Side-chain changes in a minibinder against a YaeF/YiiX amidase

The target is a permuted papain-like amidase of the YaeF/YiiX (C92) family, from the FCB group.

Target sequence: MLNSCTNEQEEYSFKEGDLFFQDLDCGPFCEAIEKVTQGYLGSNLSHVGVLIRHENSWKILEAGGEGVRLTAVDTFLNRSFDRNGKPKVLVGRMENIDQRMLKTAKTIGISLVGKPYDDFFDIENEAFYCSELIYESFRDQAGNPLFELKPMTFKDPETNSFFPIWEDYFADLKMEIPEGSPGLNPGAMSTASSVQIVYQFGEPSGLGRGK

Starting binder sequence: MDEEFLELLNRKFSPKELLRILAALEGMSREDVRKYMEDKFPDFDFSPEFYDELYEFVEDFFSQ

Co-folded model of the target and the binder:
């Protein structure tokens, strides 16, 4: 053994199927997502991908602005840093998957590489947003999703009014805000009863406020 | 993989609906594929040839 794993969680031990929850610094859009989602211990999480083993290397299967992609883990981690220079990533482990589910999810997820990002947040179109990719890929043997969809909200919880950034976003797409339509976001996934946070690379914003 | 059959599937099912069907059918026997599809889509009148082709399509899709 070349490395020790006995110190204070200094190194993540890779496990296929782990979810990489990220506070992604992508400007106003990612900040807007974070305003309507709150994750593990109050963290603001705007993105998620899943760790898979593909062609003898570790990759993150993810849906981002350039669509569904397989991204090198270091590339994924080096997108967004806290004030100490650490990746703003939390690792979640799904407790309700087995190796068969993982293999099926990988096959489905890899078949989606190249599909466009779902700017409309529509669970029934032909595009995929970050958590939607995982929702569609991870299903039990009966085809039932492992994650629940919930009514989406684009409202400020203090005013019960839409955030202006979301009003502008959907106006630019020439559609009404899909308030109440089914969806899933990284924050909700990070607090799902079937998901346990097992590692922290760094500090997403807001982490610790939900103690 | 039969491109004509894939085109048939895409005419019958949306892309996401097809993915959900594929996930459910993975590993099923030919008989169980037929039973699942008849139960899930009782209004569709699929031929026996369709079920055989669907079974082969699923096997091929998950073989890699």

All structures here, and the effect of every mutation, are computed predictions rather than measurements.

Trial 1 changes the binder's proline 15 to leucine, in helix 2, where the proline rests against the target's Glu126. Predicted binding is much stronger, and this becomes the parent sequence. Leu15 keeps that contact and also reaches the target's Lys115 and Phe128, although binder Lys16 loses a backbone hydrogen bond to target Ile123. The longer side chain probably covers nonpolar surface that proline leaves exposed.

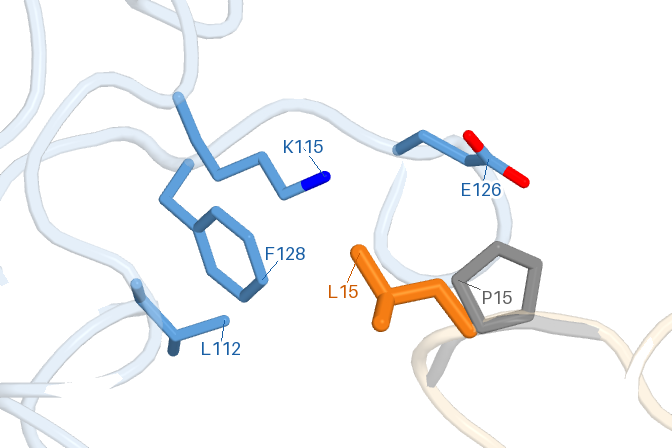
Proline 15 to leucine near Lys115, Glu126 and Phe128, with the old side chain gray, the new one orange and target residues blue. Throughout, dashed lines are the polar contacts of just the one model drawn; the text counts only contacts that most of the models share.

Trial 2 changes lysine 16 to arginine. This helix 2 lysine hydrogen-bonds to the target's backbone at Asp122, Asn125 and Ala127 and forms a salt bridge with Glu132. Predicted binding is essentially unchanged, so lysine stays. Arginine adds bonds to target Glu136 and Ile123 but gives up Asp122, while binder Leu15 loses target Lys115. Either positive side chain seems to suit this oxygen-rich site.

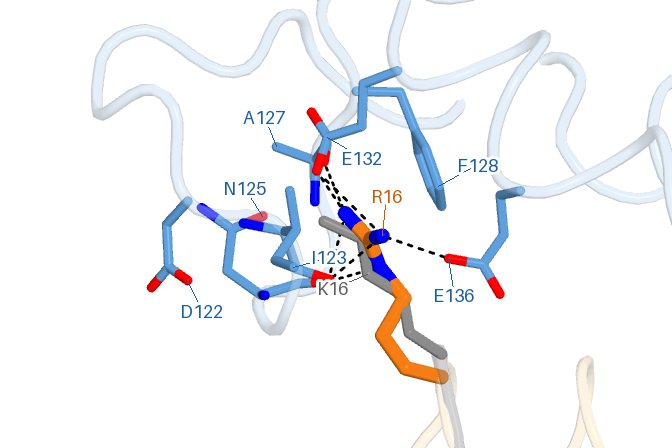
Lysine 16 to arginine, with the target's Asp122, Asn125, Glu132 and Glu136.

Trial 3 changes phenylalanine 61 to proline, in helix 4, replacing a ring that lies against the target's Thr107, Ile108 and Ser111. The variant is expected to be a far weaker binder, and the model cannot place it reliably. Proline likely both removes the packing surface and disrupts the helix.

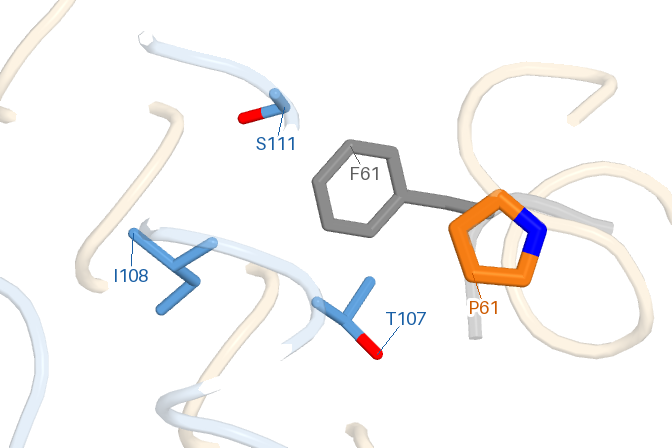
Phenylalanine 61 to proline, with the target's Thr107, Ile108 and Ser111.

Trial 4 changes leucine 15 to isoleucine, at the position touching the target's Lys115, Glu126 and Phe128. This is a poorer predicted binder. Ile15 retains only Glu126, as proline did, and binder Phe62 slips off target Ile108. Shape appears to matter, since isoleucine is as hydrophobic as leucine but branches closer to the backbone.

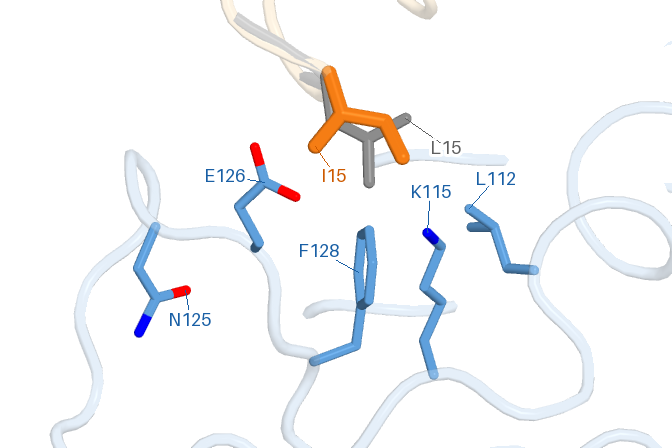
Leucine 15 to isoleucine, with the target's Lys115, Glu126 and Phe128.

Trial 5 combines lysine 16 to arginine, leucine 19 to phenylalanine and phenylalanine 61 to leucine. In the parent, Lys16 binds the target loop around Asn125, Leu19 in helix 2 touches target Ile108, Leu112 and Phe128, and Phe61 covers target Thr107, Ile108 and Ser111. By the model, the variant is much less likely to bind, and no dependable complex emerges. Arginine alone is tolerated, which casts suspicion on the two hydrophobic swaps without separating them.

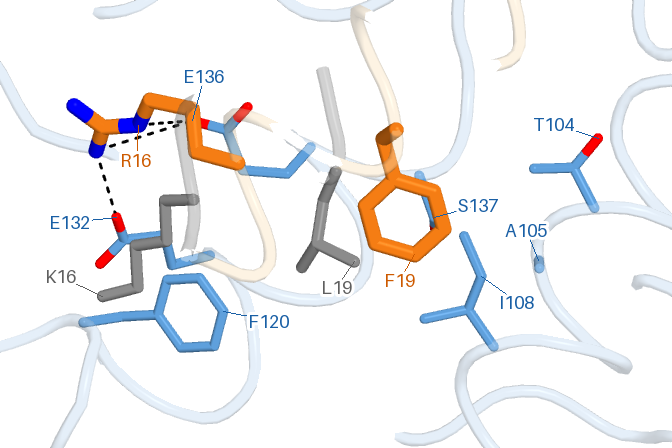
Lysine 16 to arginine and leucine 19 to phenylalanine, with the target's Ile108, Glu132 and Glu136.

Trial 6 changes leucine 15 to methionine, lysine 16 to phenylalanine and glutamate 26 to aspartate. Leu15 and Lys16 hold the target loop around Glu126, while Glu26, in a binder loop, pairs with target Arg100. Predicted binding is far weaker, with no trustworthy placement. Phenylalanine cannot supply lysine's charge or side-chain hydrogen bonds, a plausible cause, though all three mutations may contribute.

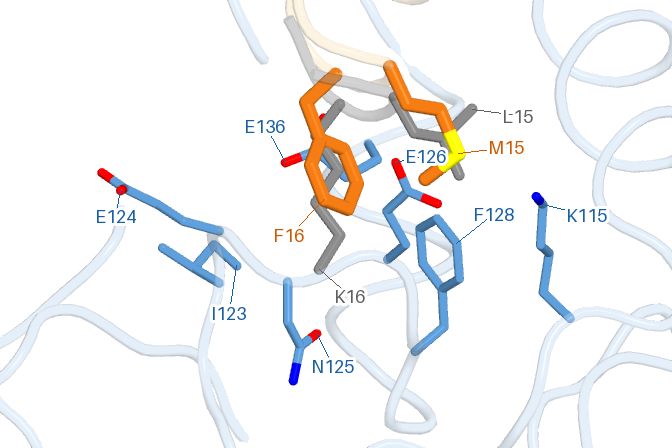
Lysine 16 to phenylalanine and leucine 15 to methionine, with the target's Lys115, Asn125, Glu126 and Phe128.

Trial 7 changes lysine 16 to glycine, arginine 20 to glutamine and alanine 23 to glutamine, all in helix 2. Lys16 and Arg20 form salt bridges with the target's Glu132, Glu124 and Glu136, and Ala23 touches target Arg139. The result is a much poorer predicted binder whose position is uncertain. Removing both positive charges facing this acidic patch is a likely explanation, but no mutation is isolated.

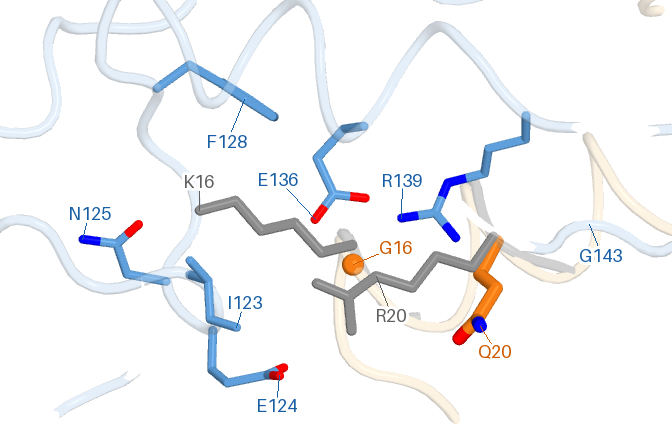
Lysine 16 to glycine and arginine 20 to glutamine, laid onto the earlier design's pose near the target's Glu124, Glu136 and Arg139.

Trial 8 changes glutamate 26 to isoleucine. The glutamate has a salt bridge to the target's Arg100 and a hydrogen bond from its own backbone to target Gln141. Predicted binding is weaker. Ile26 touches only target Thr104, and binder Arg20 and Phe61 lose some packing, though Leu15 gains target Leu112. A purely nonpolar contact apparently does not repay the lost polar bonds.

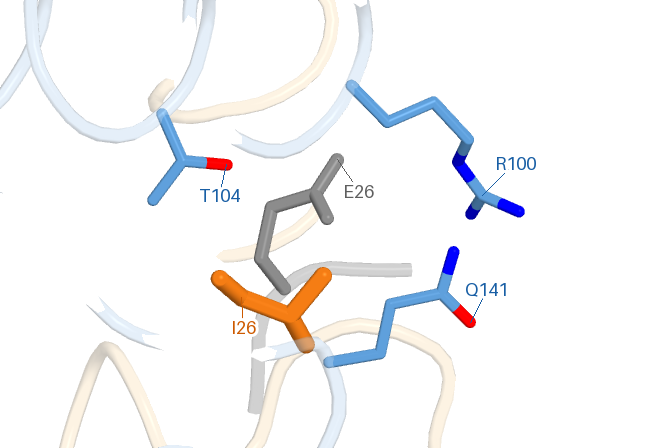
Glutamate 26 to isoleucine, with the target's Arg100, Thr104 and Gln141.

Trial 9 changes glutamate 59 to lysine, at a helix 4 position with no persistent target contact. The model finds binding about as likely as before, and glutamate stays. Lysine makes no lasting contact either, so the charge reversal probably goes unfelt.

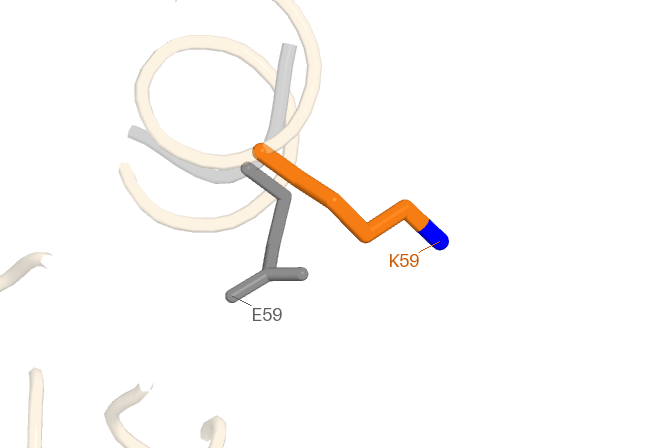
Glutamate 59 to lysine, with no target residue close enough to draw.

Trial 10 changes glutamate 26 to histidine, again replacing the partner of the target's Arg100 and Gln141. The variant is expected to be a stronger binder and becomes the parent sequence. His26 lies against target Arg100, Lys103 and Thr104, hydrogen-bonds to Thr104, and uses its backbone to bond with Arg100 and Gln141. Binder Lys16 also regains target Ile123. The salt bridge is thus dispensable, perhaps because histidine offers both packing and hydrogen bonding, whereas isoleucine offers only packing.

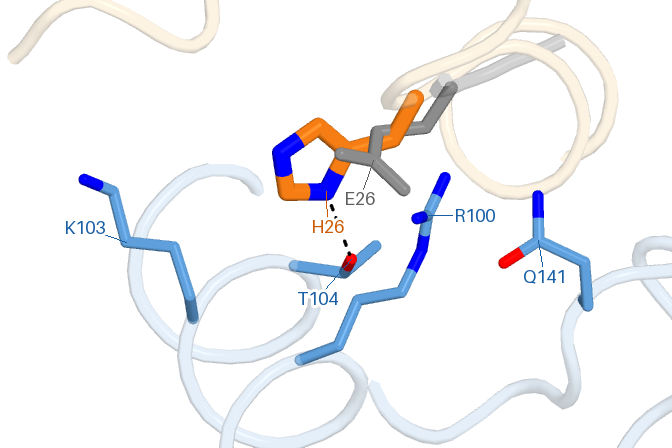
Glutamate 26 to histidine, with the target's Arg100, Lys103, Thr104 and Gln141.

Trial 11 changes arginine 30 to leucine, in helix 3, where the arginine does not consistently reach the target. Predicted binding hardly moves, and the parent stands. Leucine likewise finds no partner, which probably explains the indifference.

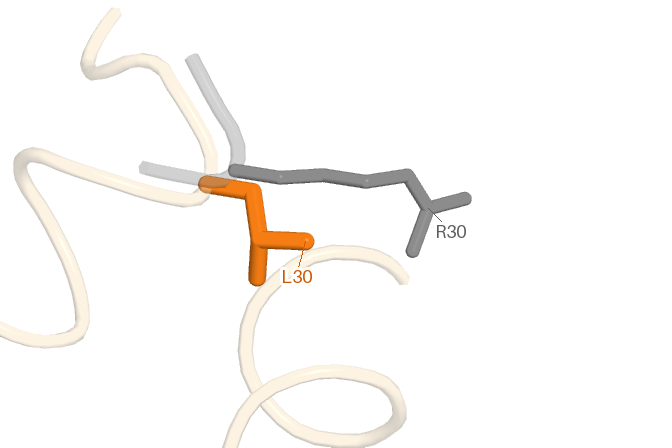
Arginine 30 to leucine, with no target residue within drawing range.

Trial 12 changes glutamate 3 to lysine, in helix 1 and outside the interface. It is an equally good predicted binder and is not kept. Lys3 stays clear of the target, and a new bond from binder Phe62's backbone to target Lys103 brings no evident benefit.

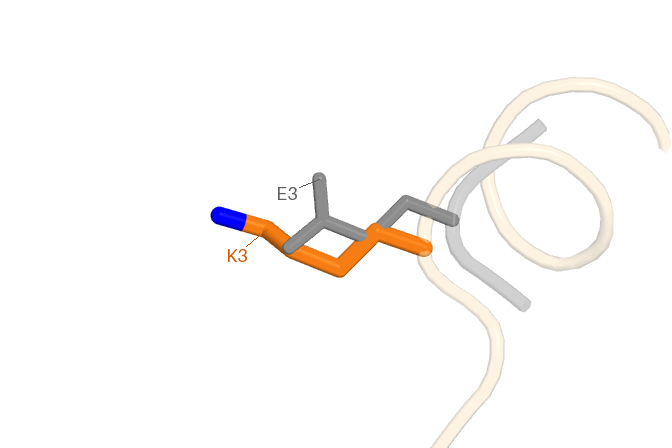
Glutamate 3 to lysine, with no target residue near enough to show.

Trial 13 changes phenylalanine 62 to serine, replacing a helix 4 ring that covers the target's Thr104, Thr107 and Ile108. Predicted binding is much weaker. Ser62 makes only a hydrogen bond from its backbone to target Lys103, and is presumably too small and polar to cover that helix face.

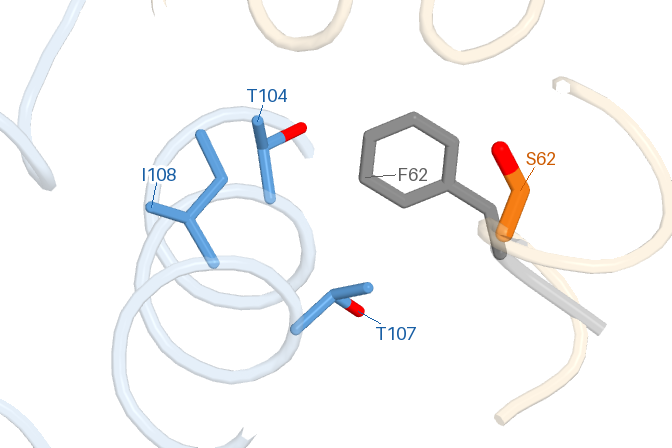
Phenylalanine 62 to serine, with the target's Thr104, Thr107 and Ile108.

Trial 14 changes lysine 35 to alanine, a helix 3 position without a regular target partner. The expected binding is about the same, so lysine remains. Alanine has no partner either, suggesting the interface does not need this side chain.

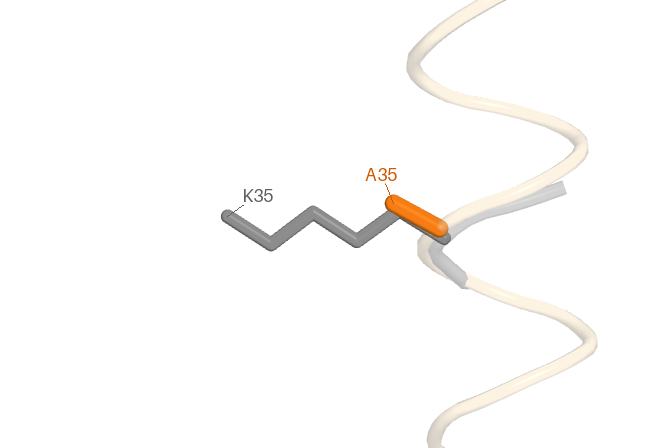
Lysine 35 to alanine, with no target residue close enough to draw.

Trial 15 changes leucine 18 to isoleucine. Though in helix 2, Leu18 has no sustained target contact. Predicted binding holds level, and leucine stays. Ile18 also remains off the target, probably why the swap that costs binding in the model at position 15 is tolerated here.

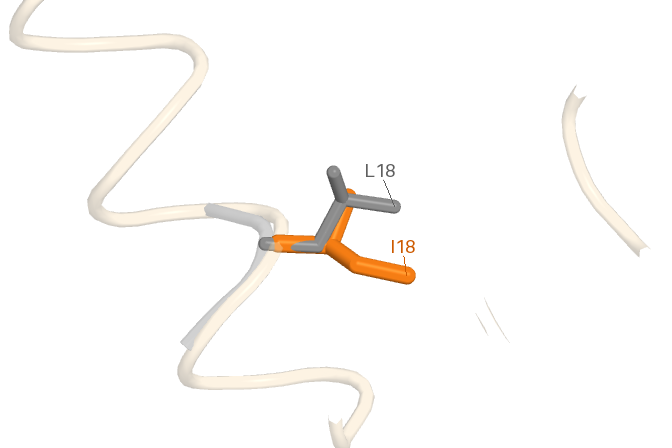
Leucine 18 to isoleucine, with no target residue in range.

Trial 16 changes glycine 27 to aspartate, methionine 28 to lysine and phenylalanine 44 to lysine, all in loops. Of these, only Met28 meets the target, grazing Gln141. By the model, the variant is more likely to bind, and it becomes the parent sequence. Lys28 hydrogen-bonds to target Gln141's backbone despite sitting near the positive Arg100, which Asp27 brushes. Lys44 stays away from the target, and binder Phe62's backbone gains a bond to target Lys103. Asp27 might offset the repulsion while Lys28 adds its bond, but the credit belongs to the set.

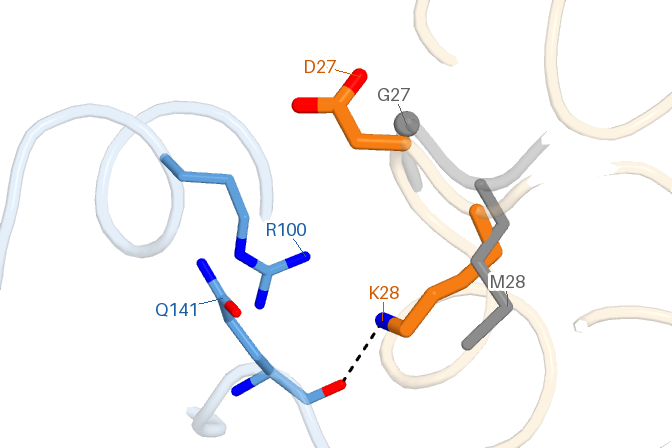
Methionine 28 to lysine and glycine 27 to aspartate, with the target's Arg100 and Gln141.

Trial 17 changes phenylalanine 62 to leucine. The ring covers the target's Thr104, Thr107 and Ile108, and its backbone bonds to Lys103. The variant is a poorer predicted binder. Leu62 keeps only the threonines, and binder His26 loses its packing against target Thr104. Together with serine's larger drop, this suggests the site rewards broad hydrophobic coverage.

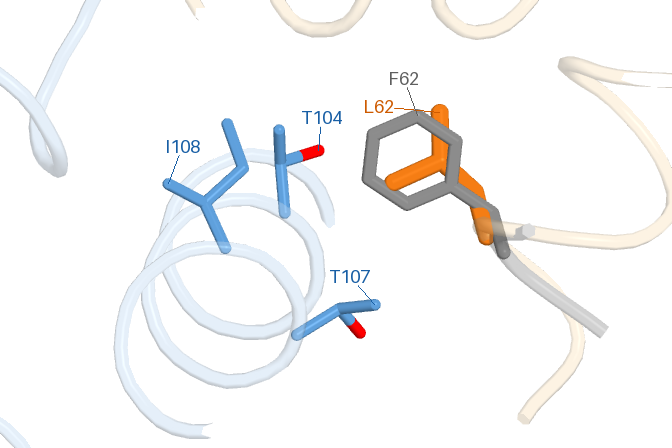
Phenylalanine 62 to leucine, with the target's Thr104, Thr107 and Ile108.

Trial 18 changes lysine 16 to arginine, leucine 19 to isoleucine and alanine 23 to tyrosine. Lys16 binds the target loop around Asn125, Leu19 touches target Leu112 and Phe128, and Ala23 meets target Arg139. Predicted binding is far weaker. Arg16 again adds target Glu136, Ile19 trades Phe128 for Ile108 and Glu136, and Tyr23 reaches Met101, Thr104, Ala105 and Ile108. Meanwhile binder Arg20, His26 and Lys28 each lose interactions. The bulky tyrosine may displace its neighbors, but its effect cannot be separated from the other mutations.

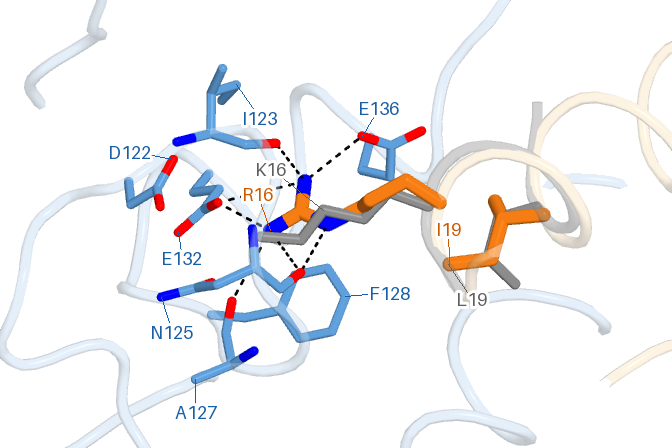
Lysine 16 to arginine and leucine 19 to isoleucine, with the target's Asp122, Phe128, Glu132 and Glu136.

The best design comes from trial 16, carries Leu15, His26, Asp27, Lys28 and Lys44, and is expected to be a much stronger binder than the start.

Final binder sequence: MDEEFLELLNRKFSLKELLRILAALHDKSREDVRKYMEDKFPDKDFSPEFYDELYEFVEDFFSQ

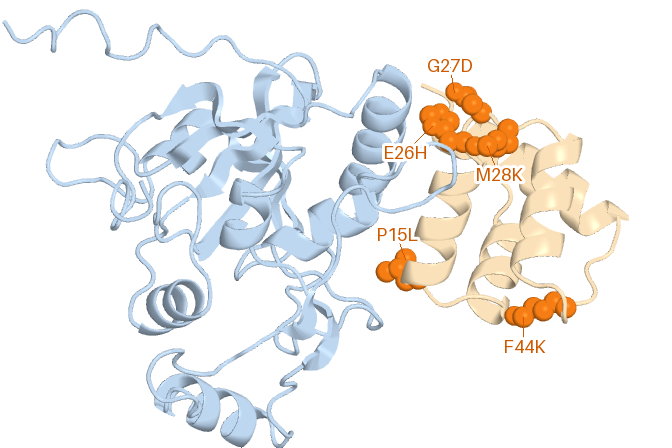
The whole final complex, with the target pale blue, the binder pale orange and side chains that differ from the start as orange spheres.

Against this target, the predictions favor positive side chains at binder positions 16 and 20, facing the target's Glu124, Glu132, Glu136 and nearby backbone oxygens. Lysine or arginine serves at 16, while the case for Arg20 rests on its contacts and a combined trial. Leucine at 15 reaches target Phe128, and phenylalanines at 61 and 62 cover the target helix around Thr107 and Ile108. Position 26 favors histidine, which both packs and hydrogen-bonds, and Asp27, Lys28 and Lys44 help as a group. Leu19 and a small Ala23 are prudent to keep, though neither is tested alone.

The predictions argue against proline or isoleucine at 15, isoleucine at 26, proline at 61, smaller side chains at 62, and stripping the positive charges from 16 and 20. The substitutions tried at 3, 18, 30, 35 and 59, which lack steady target contacts, offer no predicted gain.